Scientist: The target is the small ribosomal subunit protein uS8 from bacteria, possibly a single domain of it, and the binder is a nanobody. Each chain is numbered sequentially from its first residue.
Target: MDTIADFLTAIRNGYLAKRETITVNVSKTRLEIVKILKEAGFVSDFTVIEEKPVSKLTVTLRYFEKDLPAIAGIKRVSKPSVRIHKAYNEIPLTLSGAGLTIVSTSKGLMAGKQASKNHLGGEIICQVW
Starting binder: QVQLQESGGGLVQAGGSLRLSCAVSGSTSLVLKLDWYRQAPGKQRELVASLTRVGITNYADSVKGRFTITRDNAKNTVYLQMNSLKPEDTAVYYCHANAPLRMWSPDPEDYWGQGTQVTVSS

In silico complex, binder last:
């Protein structure tokens, strides 16, 4: 079970279908990821909706003029079967800086550029562009 | 495919200003990042400024506070506003783009313009 991959797939499918929003079950990790995506401009907003049995995370997708998605690609890097860790100075730049690398560090999930600046290595979660 | 055409270069006195333009044509919706590079004689081509599709900018330390990259999506044009120009800014300036061949493609391509000369006299 790879709940991060399921979340990234939901985002991709939402964009491919030109949806305004997507809704998934909330989790701590999904909240951390979506906060980074919003800060970097890859989604417009998000909200948590309290529900039973599981609360929901609704993500508002971002489109530019002519319904152009803010995300052109997503790659799950580290997987449960093959974990990928990098030192702070080995964190890959996504598309020479055009995209975003999300890293899980001892201080939480953050953008790879922030992790490198703070000399924090970690698990490379995904790349977005 | 993406095509890039620079304009706006020329001769300017030190302390002056110049605005470069790069017209972007072709598959413009696929462009993920637009950059300005420059190359002075005998030196390696260096990144000057970049602007991602989502609005993130980066600048070389040597131009921070003096140069500004902006984009006009309606005109598919990216600009480099260069203020407080110095003789050291003399170079050929190149527009560059990263763009995938299609949406959700894993490997974007690099596209380059022909360059425009900027000469800053002392």
How does the starting design sit?

Colleague: Every structure and every binding outcome we discuss is computed; nothing has been measured. In the model, CDR3 supplies the centre. The binder's W104 packs among the target's R12, L16, I71, A72, G73 and I74, and its backbone pairs with that of A72. M103 rests on P69 and A72, and P108 on L95. From CDR2, R53 packs against F64 and L68 while its side chain hydrogen-bonds to the backbone of P69 and A70. V54 covers G41 and F42, and T52 meets A98. From CDR1, S29 touches L68, L32 touches L95 and W129, and K33 touches A98.

Scientist: Start with R53->M. Does that variant bind the target more tightly than the best design so far, which is still the starting one?

Colleague: No, less tightly, according to the prediction. R53 packs on the target's F64 and L68 and hydrogen-bonds to the backbone of P69 and A70. The model can't place M53 reliably, so its contacts are unknown. A likely reason is that methionine, uncharged and nonpolar, can't replace arginine's hydrogen bonds. R53 stays.

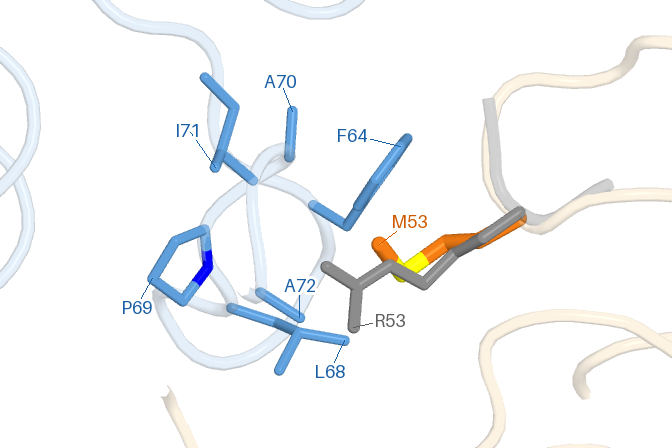
Close-up of R53->M, with the old side chain in gray, the new one in orange and target residues F64, L68, P69, A70, I71 and A72 in blue. The close-ups each come from a single predicted structure, whose polar contacts are dashed; the text counts only contacts that most of the models share.

Scientist: Next, P108->E in CDR3. Could it weaken the interaction?

Colleague: Unlikely; it is predicted to strengthen it, and by a large margin. P108 only packs on the target's L95. E108 keeps that contact and adds a hydrogen bond to S96, which probably helps because a polar side chain now meets a polar neighbour. Nearby, the backbone of S105 gains a hydrogen bond to W129 and P106 packs on W129, though R53 loses its bond to A70. The best design so far now carries E108.

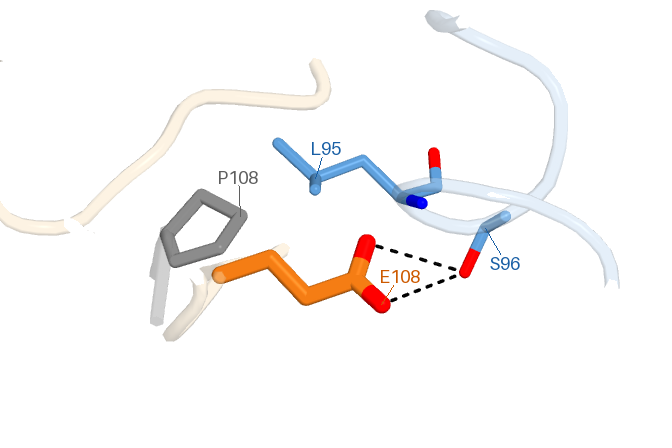
Close-up of P108->E with target residues L95 and S96.

Scientist: Now a pair, S29->T and T52->D. Will the target be bound less tightly?

Colleague: Yes, far less tightly, by prediction. Before the swaps, S29 packs on the target's L68 and T52 only grazes A98. Neither new side chain gets a trustworthy position, so the contacts don't explain the drop or show which swap matters more. The new negative charge at 52 is one suspect, no more than that. Both swaps are dropped.

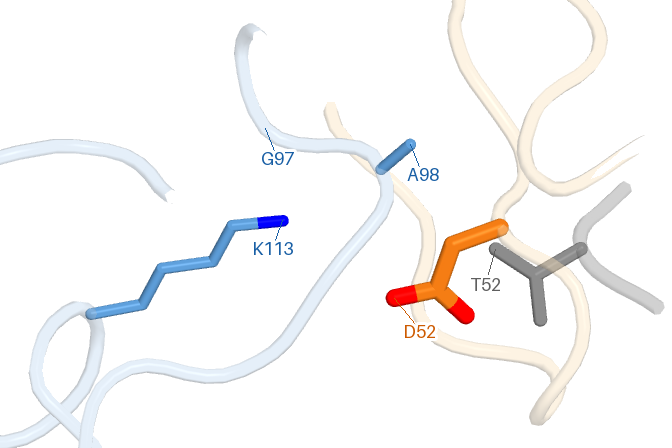
Close-up of T52->D with target residues G97, A98 and K113.

Scientist: Back to position 108, with E108->F. Does this candidate bind more tightly than the best design so far?

Colleague: No, the prediction is weaker binding. F108 still packs on the target's L95 and adds W129, and the binder's L32 gains L95 too. But the hydrogen bond to S96 goes, as do the S105 backbone bond to W129 and P106's packing there. Phenylalanine's side chain can't hydrogen-bond as glutamate's does, and the extra ring contact seemingly doesn't make up for that. E108 stays.

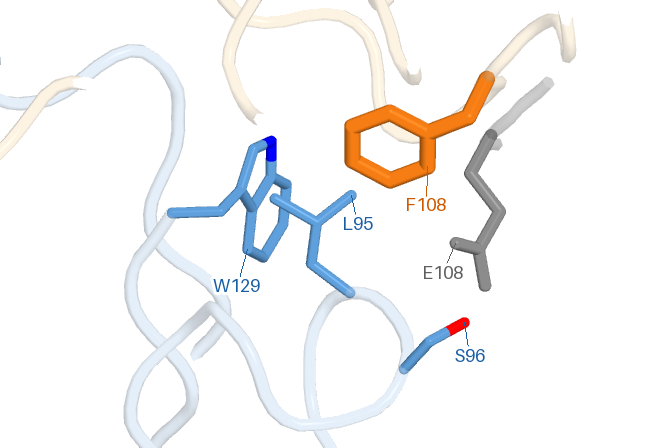
Close-up of E108->F with target residues L95, S96 and W129.

Scientist: Then I56->Q in CDR2 together with P100->L in CDR3. Could they weaken the interaction?

Colleague: Unlikely; the pair is expected to strengthen it greatly. I56 hardly meets the target's A40, whereas Q56 packs on it. P100 sits on L95, while L100 moves to W129, where a larger nonpolar side chain plausibly suits the aromatic surface. L32 also gains A98, R53 regains its bond to the A70 backbone, and W104 reaches Y15. The two swaps arrive together, so the credit can't be divided. Both are carried forward.

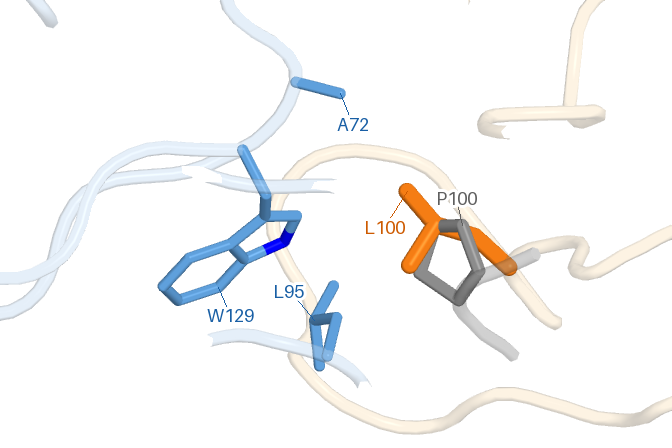
Close-up of P100->L with target residues A72, L95 and W129.

Scientist: Four at once: L32->Y, T52->Y, R53->Y and P106->A. Is the target bound less tightly?

Colleague: Yes, much less tightly in the prediction. The swaps replace L32 on the target's A98 and W129, T52 beside G97 and A98, R53 with its packing on F64 and bonds to the P69 and A70 backbone, and P106 on W129. None of the replacements can be placed with confidence. Three added aromatic rings may be too much bulk, but the blame can't be assigned. All four are dropped.

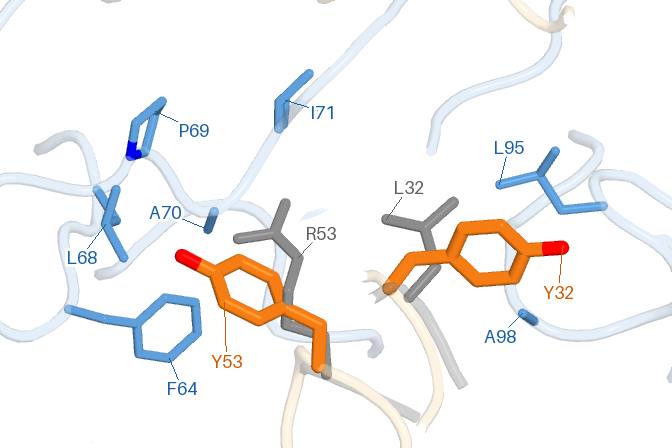
Close-up of R53->Y and L32->Y with target residues F64, L68, P69, A70, I71, L95 and A98.

Scientist: Another four: S29->Y, R53->L, S105->V and E108->F. Does this variant bind more tightly than the best design so far?

Colleague: No, far less tightly, as modelled. L53 keeps the packing on the target's F64 but loses both hydrogen bonds to the backbone of P69 and A70, as expected of a nonpolar side chain. Y29 loses L68, V105 loses its backbone bond to W129, and F108 merely holds L95. L30 gains L68 and K33 bonds to the S96 backbone, but contacts from L32, W104 and P106 disappear. No single swap can be blamed, and the best design so far is unchanged.

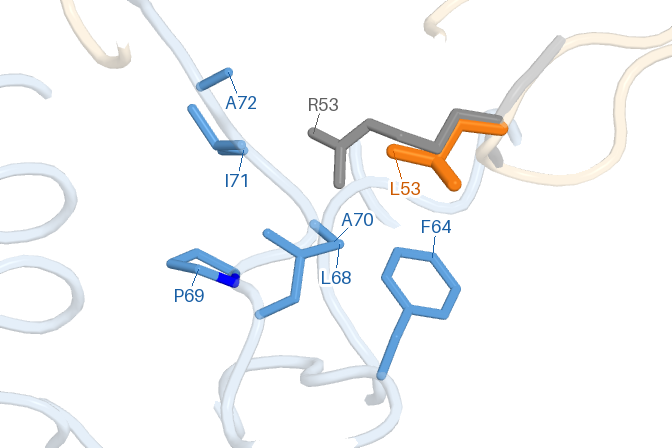
Close-up of R53->L with target residues F64, L68, P69, A70, I71 and A72.

Scientist: What about T52->N, V54->P, P106->E and D110->E? Could they weaken the interaction?

Colleague: Unlikely; together they are predicted to strengthen it, a plain gain rather than a large one. N52's side chain hydrogen-bonds to the backbone of the target's A98, which T52 only brushes. E106 keeps W129 and forms a salt bridge with K75, a natural match of opposite charges. P54 holds what V54 had: G41, F42 and a backbone bond to R62. Residue 110 has no steady contact either way. R53 trades F64 for L68 and A72, L32 trades A98 for L95, and S29 loses L68. The gain belongs to the group, and all four are kept.

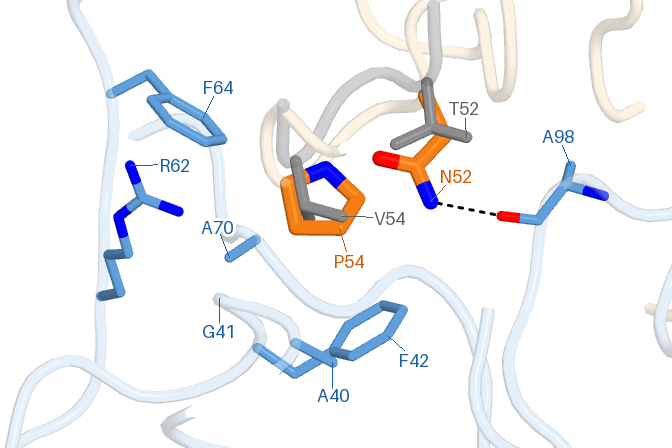
Close-up of V54->P and T52->N with target residues A40, G41, F42, R62, F64, A70 and A98.

Scientist: L100->Y on its own. Will the target be bound less tightly?

Colleague: Yes, far less tightly, by prediction. L100 packs on the target's A72 and W129. Y100 keeps W129 and even hydrogen-bonds to it, but gives up A72. The S105 backbone bond to W129 and E108's bond to S96 vanish as well. The larger ring may unsettle its neighbours. L100 stays.

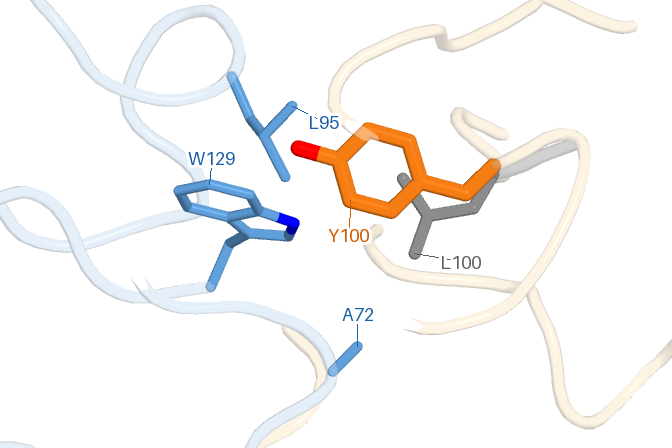
Close-up of L100->Y with target residues A72, L95 and W129.

Scientist: And L100->F, also alone? Does it bind more tightly than the best design so far?

Colleague: No, the model again puts it far weaker. F100 keeps both of leucine's contacts, A72 and W129 on the target, so the loss shows up elsewhere: L32 leaves W129, the S105 backbone bond to W129 breaks, and E106 no longer packs on K75. As with tyrosine, the bulk of an aromatic ring is the likely problem. L100 stays.

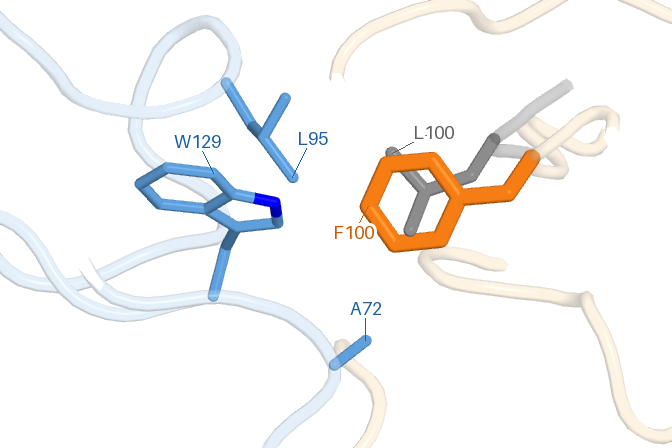
Close-up of L100->F with target residues A72, L95 and W129.

Scientist: L32->P, R53->A, Q56->D and N58->M. Could this set weaken the interaction?

Colleague: Yes, it likely weakens it severely. At stake are L32 on the target's L95 and W129, R53 on L68 and A72 with its bond to the P69 backbone, Q56 on A40, and N58's slight touch on K113. None of the new side chains is placed reliably. Alanine is too short and nonpolar to do arginine's job, which may contribute, but the four can't be separated. None is kept.

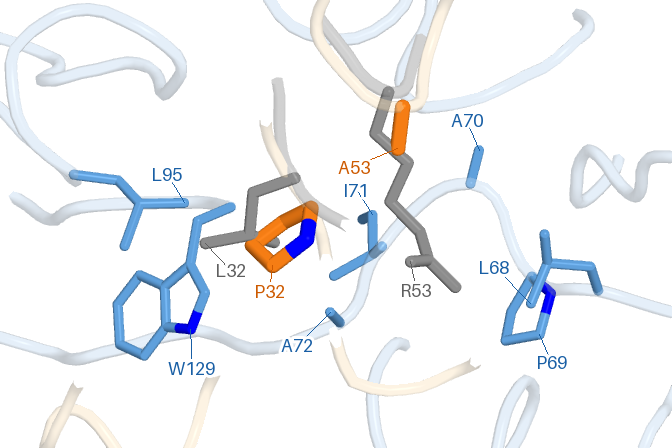
Close-up of R53->A and L32->P with target residues L68, P69, A70, I71, A72, L95 and W129.

Scientist: L32->I, R53->K, P54->M and S105->K. Is the target bound less tightly?

Colleague: Yes, far less tightly in the prediction, although many contacts survive. K53 packs on the target's F64 and bonds to the A70 backbone, in place of L68, A72 and the P69 backbone. M54 spreads over G41, F42, F64 and A70 but loses the backbone bond to R62. I32 swaps W129 for A98, and K105 loses its backbone bond to W129. S29 and M103 gain packing, while N52, Q56 and L100 each lose a contact. Keeping a positive charge at 53 evidently doesn't rescue this set. It is dropped.

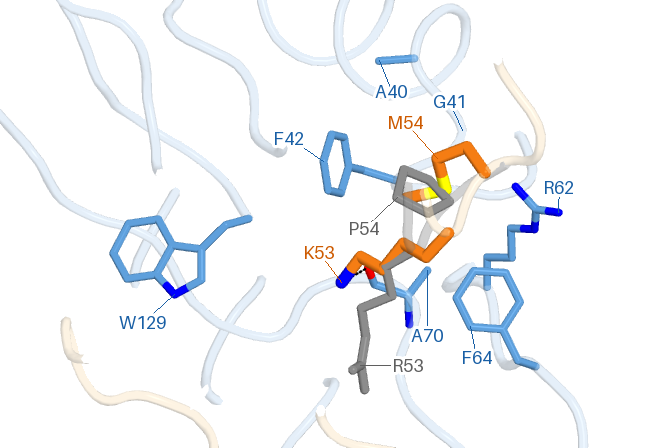
Close-up of P54->M and R53->K with target residues A40, G41, F42, R62, F64, A70 and W129.

Scientist: L32->F, N52->V, P54->M and L100->R. Does this variant bind more tightly than the best design so far?

Colleague: No, far less tightly, as computed. The old residues cover the target's L95 and W129 (L32), the A98 backbone (N52), G41, F42 and R62 (P54), and A72 and W129 (L100). The new ones have no dependable placement. Valine can't make asparagine's side-chain hydrogen bond, and R100 puts a charge where a nonpolar residue packs; either could hurt. The best design so far stands.

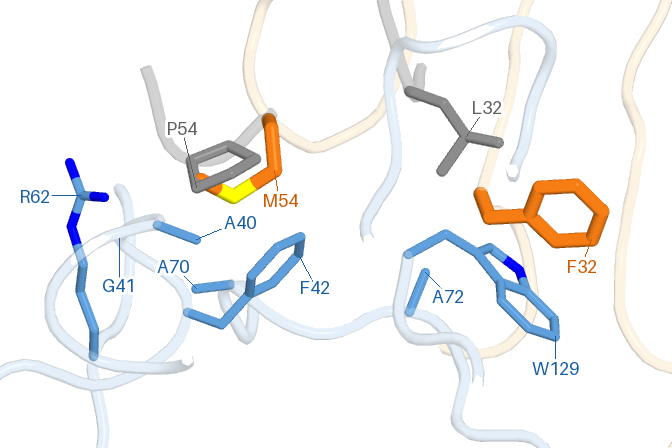
Close-up of P54->M and L32->F with target residues A40, G41, F42, R62, A70, A72 and W129.

Scientist: Just two now, L32->F and R53->L. Could they weaken the interaction?

Colleague: Yes, the prediction is a large weakening. F32 keeps the target's L95 but exchanges W129 for A98. L53 packs only on F64, losing L68, A72 and the bond to the P69 backbone, which a nonpolar side chain can't make. E108 also loses L95 and S96. The pair can't be split, and neither swap is kept.

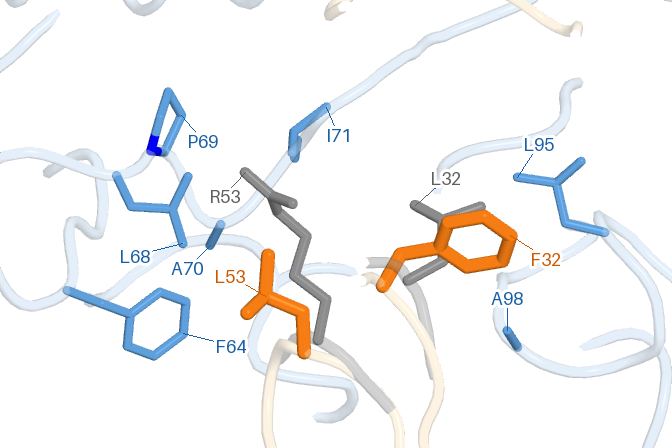
Close-up of R53->L and L32->F with target residues F64, L68, P69, A70, I71, L95 and A98.

Scientist: S29->T, K33->D, R53->N and S105->G. Will the target be bound less tightly?

Colleague: Yes, far less tightly, by prediction. The old contacts are S29 lightly on the target's L68, K33 on A98, R53 on L68, A72 and the P69 backbone, and the S105 backbone on W129. The new side chains have no trustworthy positions. Asparagine is shorter than arginine and uncharged, which may matter, but the cause stays open. All four are dropped.

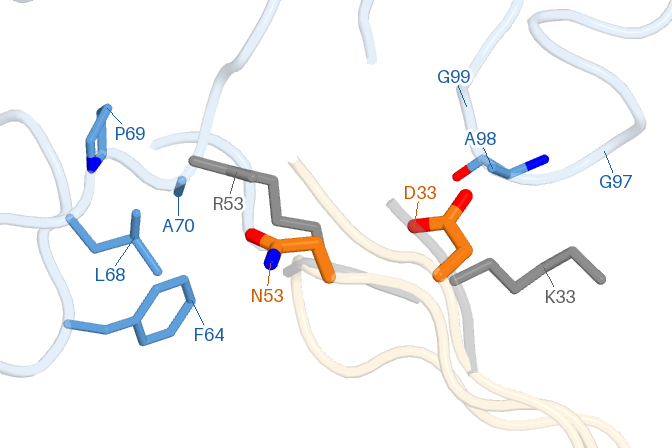
Close-up of R53->N and K33->D, the variant laid onto the earlier design's pose, with target residues F64, L68, P69, A70, G97, A98 and G99.

Scientist: S29->I with S105->T. Does this candidate bind more tightly than the best design so far?

Colleague: No, it is predicted to be far weaker. T105 keeps the backbone bond to the target's W129, but I29 has no steady contact. L32 loses L95 and W129, and R53 loses L68. L30, V31 and M103 gain packing on F64, L68 and P69. The larger nonpolar side chain at 29 may disturb CDR1, though the pair isn't separated. Neither swap is kept.

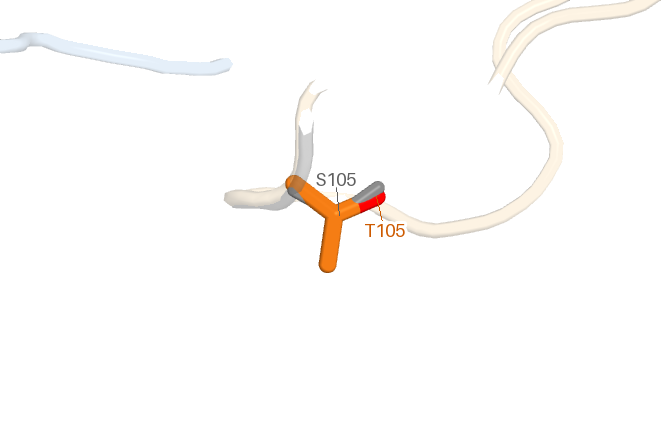
Close-up of S105->T, with no target residue close enough to be drawn.

Scientist: Last, R53->W alone. Could it weaken the interaction?

Colleague: Yes, very likely, and by a lot in the prediction. Locally W53 looks good: it packs on the target's F64, L68 and A70 and still bonds to the P69 backbone. However, L32 loses L95 and L100 loses A72. The wide ring may push neighbours out of place, but the contacts don't fully explain so large a drop. R53 stays.

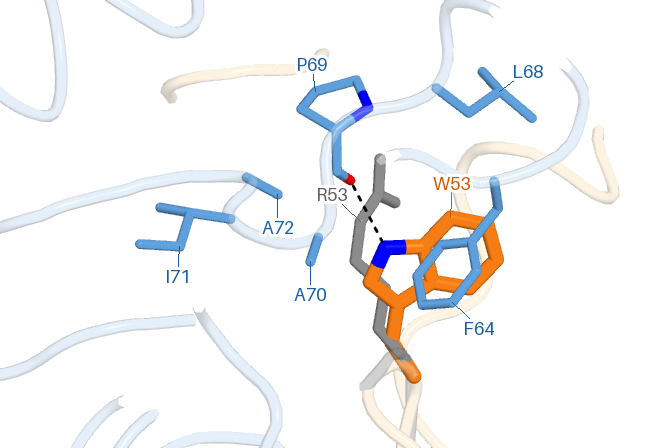
Close-up of R53->W with target residues F64, L68, P69, A70, I71 and A72.

Scientist: So which design finishes on top?

Colleague: The one carrying T52->N, V54->P, I56->Q, P100->L, P106->E, P108->E and D110->E, predicted to bind far more tightly than the start.
Final binder: QVQLQESGGGLVQAGGSLRLSCAVSGSTSLVLKLDWYRQAPGKQRELVASLNRPGQTNYADSVKGRFTITRDNAKNTVYLQMNSLKPEDTAVYYCHANALLRMWSEDEEEYWGQGTQVTVSS

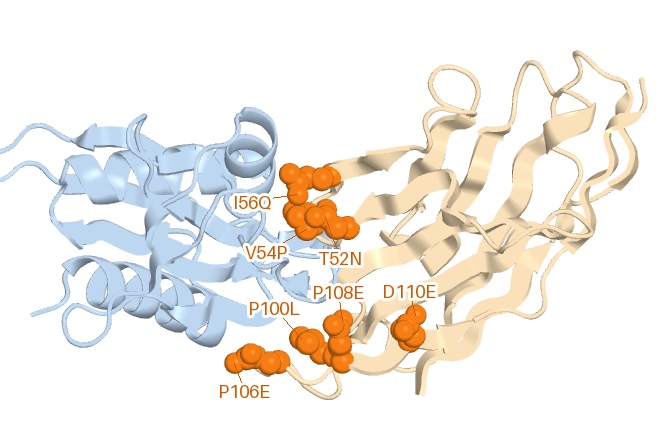
The whole final complex, target in pale blue and binder in pale orange, with the side chains that differ from the start as orange spheres.

Scientist: What does this target want from a binder?

Colleague: The predictions favor a nonpolar centre ringed by well-matched polar contacts. W104 fills the centre throughout and is never varied, so its importance is inferred from its contacts alone. At 53, keep arginine: methionine and tryptophan each fail alone, and every other replacement falls within a losing group. At 108, favor glutamate, which can reach S96; it beats proline and phenylalanine in single swaps.

At 100, favor leucine against A72 and W129, and avoid aromatic rings, since tyrosine and phenylalanine both fail alone. Leucine's advantage over proline is less certain, because it arrives with Q56.

Other lessons are looser. Glutamate at 106 suits K75, asparagine at 52 suits the A98 backbone, and proline at 54 keeps the contacts by G41 and F42, but they arrive together. Leucine at 32 and serine at 29 and 105 look worth keeping, as every set that changes them loses, yet none is tested alone. Above all, the predictions warn against judging a swap by its own contacts: F100 and W53 both look well seated while their neighbours lose hold.